User: Here is the target, the fungal small ribosomal subunit protein bS6m: MPLYELIGIVRPGKIAEVREIAKTTSTLILNAGGVIRGITNWGTFLLPSPQRRHNAVYHFGHHFIVRFDSSSRTQHAVRRTLGLDPRMIRYSVVKMGSTLDEIKDVAGKAEWAPRPGKI

And the starting nanobody: QVKLQESGGGLVQPGGSLRLSCASSVPLLRFPILGWYRQAPGKQRELVAGIFGGVDTDYADSVKGRFTISRDDAKNTVFLQMNSLTTEDTAVYYCNARSPFPDDRYSYWGQGTQVTVSS

This is the structural model for those sequences.
Amino acid sequence: MPLYELIGIVRPGKIAEVREIAKTTSTLILNAGGVIRGITNWGTFLLPSPQRRHNAVYHFGHHFIVRFDSSSRTQHAVRRTLGLDPRMIRYSVVKMGSTLDEIKDVAGKAEWAPRPGKI
Amino acid sequence: QVKLQESGGGLVQPGGSLRLSCASSVPLLRFPILGWYRQAPGKQRELVAGIFGGVDTDYADSVKGRFTISRDDAKNTVFLQMNSLTTEDTAVYYCNARSPFPDDRYSYWGQGTQVTVSS
Repeated sequence: MPLYELIGIVRPGKIAEVREIAKTTSTLILNAGGVIRGITNWGTFLLPSPQRRHNAVYHFGHHFIVRFDSSSRTQHAVRRTLGLDPRMIRYSVVKMGSTLDEIKDVAGKAEWAPRPGKI
Repeated sequence: QVKLQESGGGLVQPGGSLRLSCASSVPLLRFPILGWYRQAPGKQRELVAGIFGGVDTDYADSVKGRFTISRDDAKNTVFLQMNSLTTEDTAVYYCNARSPFPDDRYSYWGQGTQVTVSS
């Protein structure tokens, strides 16, 4: 089962919105038979460029990271769910690996730089 | 235009200490990921220490307990305090600042500062 890393940016102001989105995402993954390795809350940072979402322009966003194992189908469902959420400013999902040797030692907490070669 | 400038490198005897500085031309709040990397002759560049999500730190095993990464947001500066230096720490040290997204348009490197540990 491939390993993915989701990076999500939520509109700032209400931590409860970040918690709800992370819970929805995790529930979708778990219900599909996936595994959550960890959820990391990075907090609010200035965006590289202002982002328009619906009727608002955002200069800051709350960053959270989820590392999870799932099928490609489940990962696409996660992307679709996040893409429809008006509280999301931006998201990205990256495949970190698909074989046991590639993924067996990856920590759930996103505490350090991306894998070698992805600097 | 983002610029990172390292300073504080030099020649030091084994057991000595150095403090590296990385001055940013923009607020550090722009960057969810800040880090120090090093590259010894004939080796690949490796992560030494990182600050993630503004407050979480992580270190390479080889420097844990000896090196400390910190930041001063008022001065837009990231520091690396290096204690108990050994010849194995000889390298060019680079500052890196980036977003968590895989697009390197938002990744910035300094020019590097040489650290030489020699008796």

Where do they meet?

Model: On the target's strands and nearby loops. Numbering each chain sequentially, binder Pro32, Ile33, Phe52 and Pro100 surround target Trp42, while binder Phe101 lies against target Ile7 and Ile9. All structures and changes in binding here are computed, not measured.

User: In the parent, Asp56 forms a salt bridge with target Lys109, and Asp104 has no steady partner. Is the D56N/D104E mutant a stronger binder?

Model: No, it is predicted to be weaker. Binder Glu104 gains a salt bridge to target Arg90, but neutral Asn56 loses the one to Lys109. That loss may outweigh the gain.

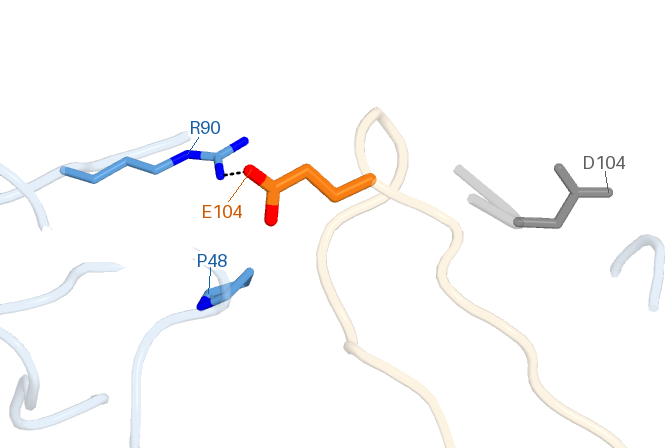
D104E near target Pro48 and Arg90, with the parent overlaid on the new pose: old side chain gray, new orange, target residues blue. These views use one predicted model apiece and draw its polar contacts as dashes; a bond that most other predictions lack is treated as absent in the text.

User: Binder Pro100 touches target Ile7 and Trp42. Would P100I hurt binding?

Model: Yes, it's predicted to hurt badly, and the mutant cannot be placed reliably. Proline's ring restricts the backbone and may hold CDR3 in shape.

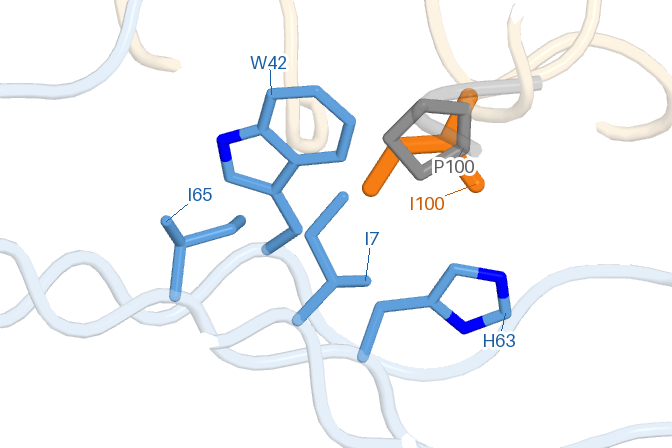
P100I among target Ile7, Trp42, His63 and Ile65.

User: Binder Leu29 hydrogen-bonds to target Leu46, backbone to backbone, and Phe52 contacts target Trp42, Glu111 and Trp112. Binder Phe31 grazes target Phe45, and Arg98 grazes target Ala113 and Pro114. Does L29Y/F31G/F52Y/R98P improve binding?

Model: No, predicted binding is far worse, with no dependable arrangement. Glycine and proline could disturb the loops, but no single substitution can be blamed.

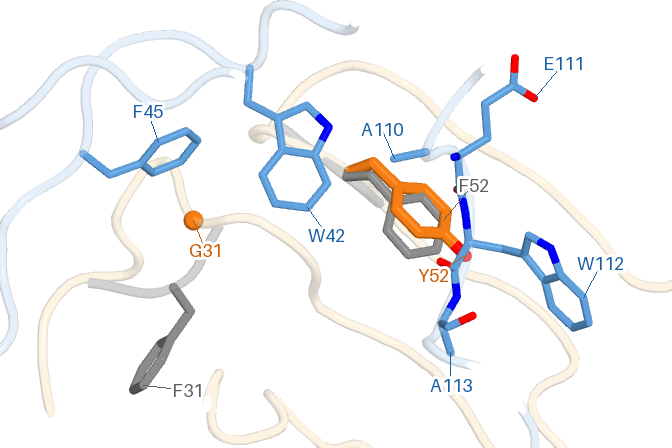
F52Y and F31G overlaid on the parent's pose, near target Trp42, Phe45 and Trp112.

User: Binder Arg30 brushes target Leu46, and Gly53 brushes target Trp42 and Phe45. Pro100 and Phe101 cover the patch around target Ile7. Is R30N/G53Y/P100Y/F101N expected to increase affinity?

Model: No; a large decrease is expected. The new contacts are uncertain, though a small, polar asparagine seems a poor replacement for phenylalanine on a hydrophobic patch.

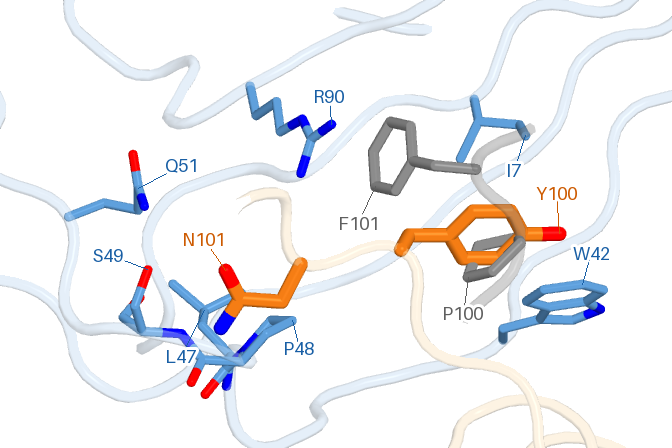
P100Y and F101N overlaid on the parent's pose, near target Ile7, Trp42 and Arg90.

User: Binder Gly53 and Pro100 both border target Trp42. Is G53I/P100Y an upgrade or a downgrade?

Model: A predicted downgrade, with the docking left unclear. Both substitutions add bulk and remove a residue with unusual backbone preferences, so crowding or loop distortion is plausible.

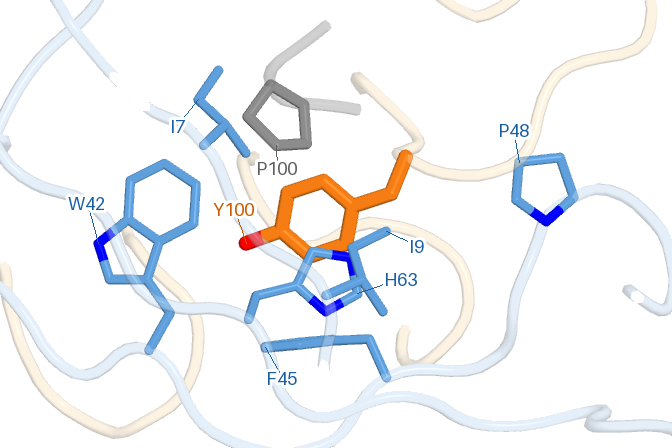
P100Y overlaid on the parent's pose, near target Ile7, Trp42 and His63.

User: Binder Leu29, Phe52 and Pro102 meet target Leu46, Trp42 and Val94 respectively, and Gly54 skims target Phe45. Should L29M/F52M/G54I/P102I go into affinity maturation?

Model: Optional; predicted binding is about the same, so the parent stays. Binder Met29 keeps the backbone bond and joins Ile54 against target Phe45. Met52 touches target Thr40, Trp42, Lys109 and Trp112, and Ile102 still meets target Val94. These hydrophobic replacements appear tolerable as a set.

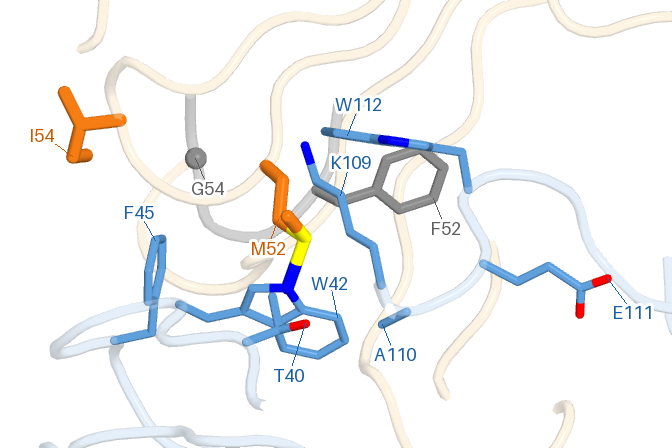
F52M and G54I beside target Thr40, Trp42, Phe45 and Trp112.

User: Binder Leu29 bonds to target Leu46, and Phe101 spans target Ile7, Ile9, Arg90, Tyr91 and Ser92. Is L29F/F101Y stronger than the parent?

Model: No, it is predicted to be much weaker, without a trustworthy fit. Tyrosine's hydroxyl may be costly to bury, or the ring at binder position 29 may fit poorly.

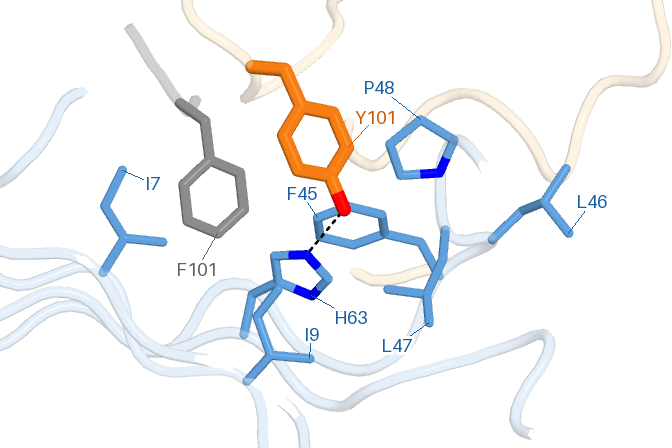
F101Y with target Ile7, Ile9, Pro48 and His63.

User: Binder Phe31 only grazes target Phe45, as Arg98 does target Ala113 and Pro114. Would F31Y/R98P hurt?

Model: Yes, it's predicted to hurt greatly, and the placement is unreliable. Such light contacts don't explain it; proline might disrupt the strand leading into CDR3.

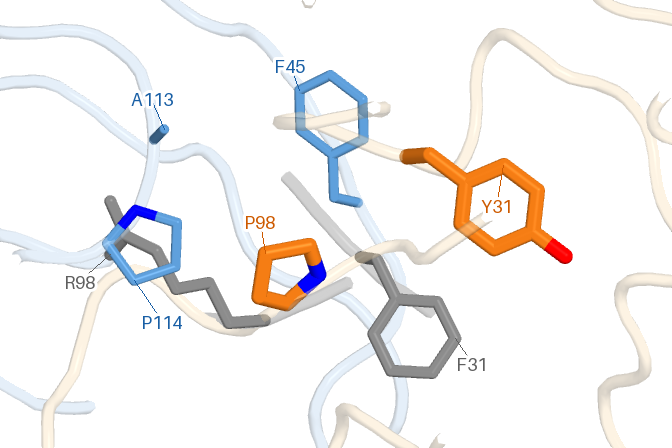
R98P and F31Y with target Phe45, Ala113 and Pro114.

User: Binder Leu29 and Arg30 adjoin target Leu46, Phe101 covers target Ile7 and Ile9, and Pro102 meets target Val94. Does L29S/R30F/F101Y/P102G bind better?

Model: No, modelled binding is far worse, and its geometry is doubtful. F101Y is again a suspect, though glycine could also loosen CDR3.

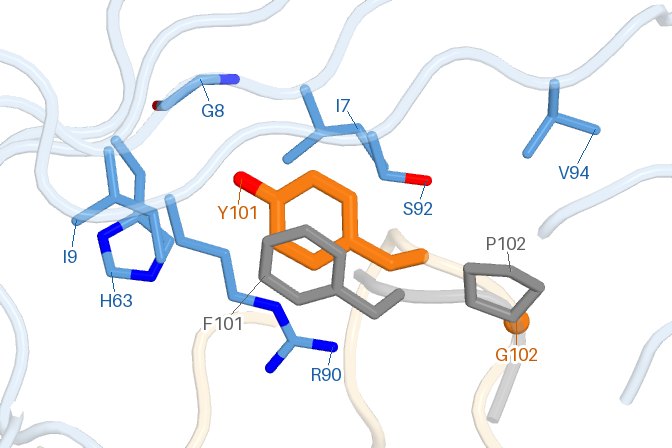
F101Y and P102G overlaid on the parent's pose, near target Ile7, Ile9, Ser92 and Val94.

User: Is F31W alone, at the binder's light contact with target Phe45, expected to increase affinity?

Model: No; a decrease is expected, with no clear binding mode. Perhaps Phe31 supports CDR1 from within, where a larger ring fits badly.

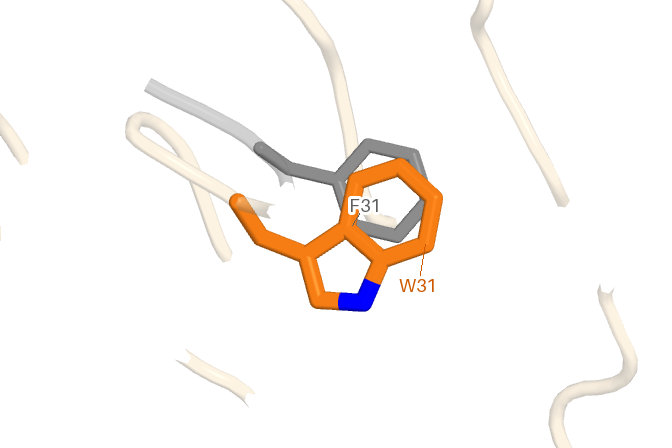
F31W, with no target residue close enough to draw.

User: Binder Leu29 has its backbone bond to target Leu46, and Gly53 skims target Trp42 and Phe45. Is L29F/G53A an upgrade or a downgrade?

Model: A downgrade in the prediction, with the contacts unresolved. Binder position 53 may need glycine, but L29F could equally be responsible.

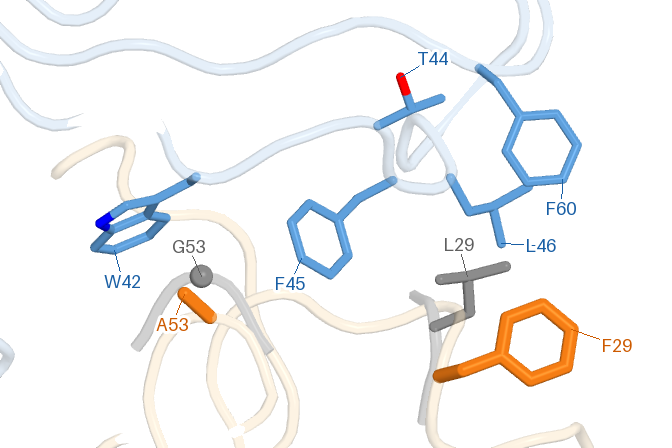
L29F and G53A with target Trp42, Phe45, Leu46 and Phe60.

User: Binder Ser99, in CDR3, makes no lasting target contact. Should S99Y go into affinity maturation?

Model: Yes; it boosts predicted binding, and this mutant becomes the parent. Tyr99 rests against target Pro48 and His63 and hydrogen-bonds to the histidine, although binder Pro100 leaves target Ile7. Tyrosine likely spans a gap that serine cannot.

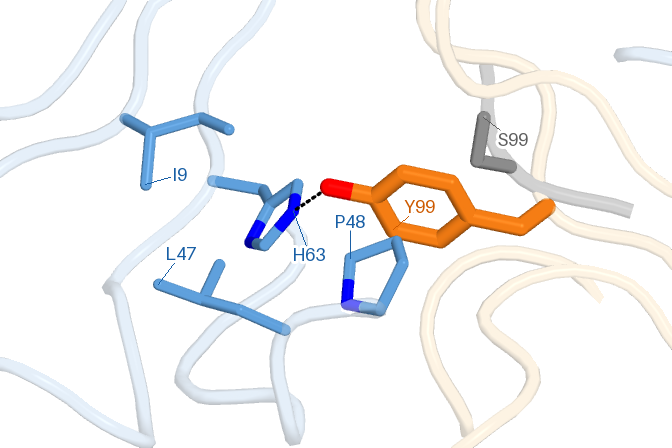
S99Y beside target Ile9, Leu47, Pro48 and His63.

User: Binder Leu29 holds target Leu46 through its backbone. Is L29R stronger than this new parent?

Model: No, it is computed to be far weaker, with no reliable docking. Arginine could make the same backbone bond, so its charge or length probably suits this hydrophobic edge poorly.

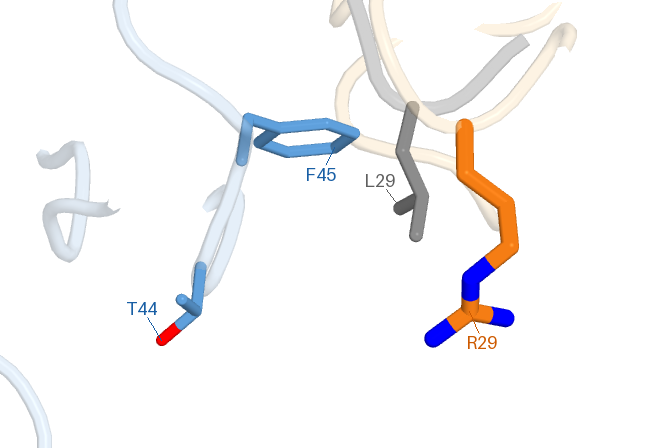
L29R near target Thr44 and Phe45.

User: Binder Arg30 now rests on target Leu46, Gly54 grazes target Phe45, Arg98 hydrogen-bonds to target Trp112's backbone, and Asp104 pairs with target Arg90. Is R30M/G54Y/R98K/D104E expected to increase affinity?

Model: Yes, an increase is expected, and all four carry forward. Binder Tyr54 lies against target Gly43 and Phe45 and hydrogen-bonds to the backbones of target Trp42 and Thr44. Glu104 keeps the salt bridge and reaches target Pro48. Met30 retains target Leu46, while Lys98 only brushes target Trp112 and Pro114. Tyr54's added surface may drive the gain, but it isn't tested alone.

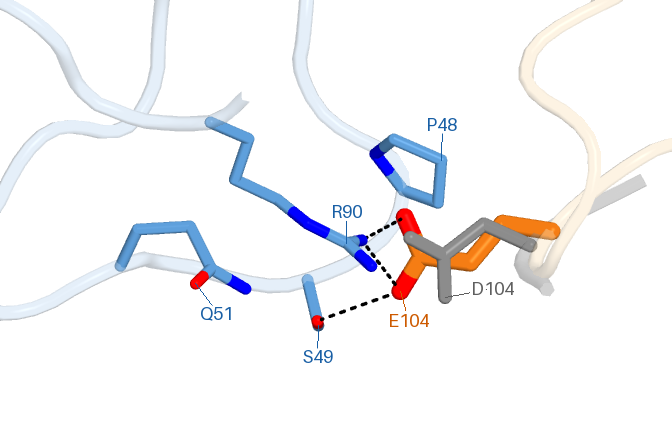
D104E beside target Pro48, Ser49, Gln51 and Arg90.

User: Binder Ile33 touches target Trp42 and Trp112, while Gly50 has no steady partner. Is I33L/G50I an upgrade or a downgrade?

Model: A predicted upgrade, making this the parent. Leu33 keeps both tryptophans and Ile50 adds contact with target Trp112, plausibly filling a hydrophobic gap. Binder Phe52 trades target Glu111 for Lys109 and Ala110, and Tyr54 loses its backbone bond to target Trp42. Binder Asp58 also no longer sits close to target Glu111, which may ease repulsion.

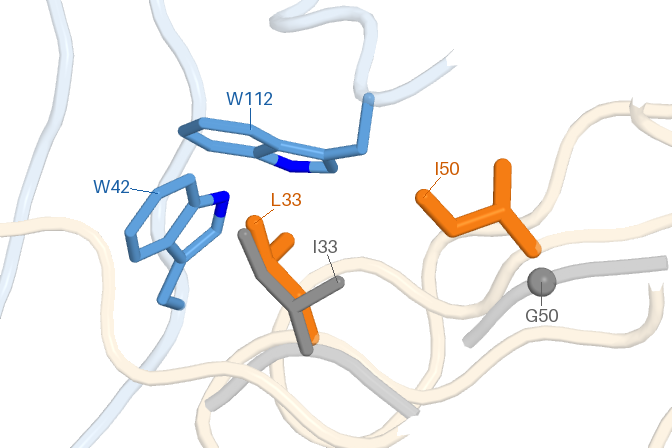
I33L and G50I against target Trp42 and Trp112.

User: Binder Tyr99 contacts target Pro48 and hydrogen-bonds to target His63. Should Y99T go into affinity maturation?

Model: No; it undermines predicted binding. Thr99 keeps Pro48 but loses His63, and the binder shifts: Ile50 leaves target Trp112, and Phe52 moves from target Lys109 and Ala110 to Leu100. Tyrosine's reach seems to help anchor the pose.

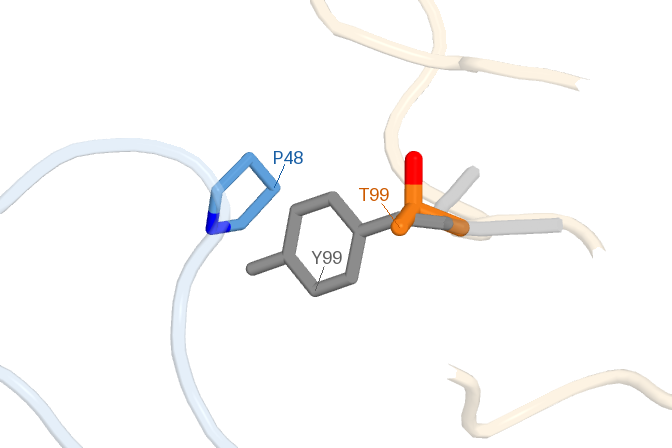
Y99T near target Pro48, with the parent overlaid on the new pose.

User: Which design is best overall?

Model: The one carrying R30M/I33L/G50I/G54Y/R98K/S99Y/D104E, which has a confidently modelled interface and is predicted to bind far better than the start: QVKLQESGGGLVQPGGSLRLSCASSVPLLMFPLLGWYRQAPGKQRELVAIIFGYVDTDYADSVKGRFTISRDDAKNTVFLQMNSLTTEDTAVYYCNAKYPFPDERYSYWGQGTQVTVSS

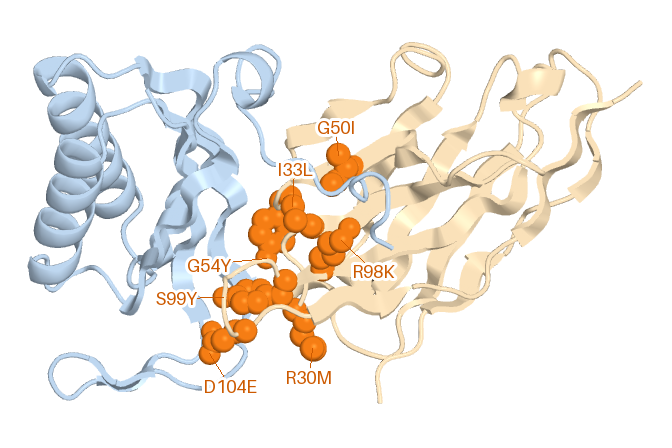
The final complex, target pale blue and binder pale orange, with side chains that differ from the start as orange spheres.

User: What does this target want from a binder?

Model: The predictions favor hydrophobic cover for target Trp42 and Trp112, supplied by binder Pro32, Leu33, Ile50, Phe52 and Pro100, with Phe101 on target Ile7 and Ile9. They favor tyrosines that both pack and hydrogen-bond: binder Tyr99 at target His63, the only gain traced to a single substitution, and probably Tyr54 at target Thr44 and Phe45. Acidic binder residues at 56 and 104 complement target Lys109 and Arg90, and a nonaromatic hydrophobic residue at 29 suits the edge by target Leu46.

They disfavor arginine at binder position 29, tryptophan at 31, a short side chain at 99 and replacing Pro100. Proline at 98 and substitutions at Gly53 or Phe101 also look risky, though that evidence comes only from combined mutants.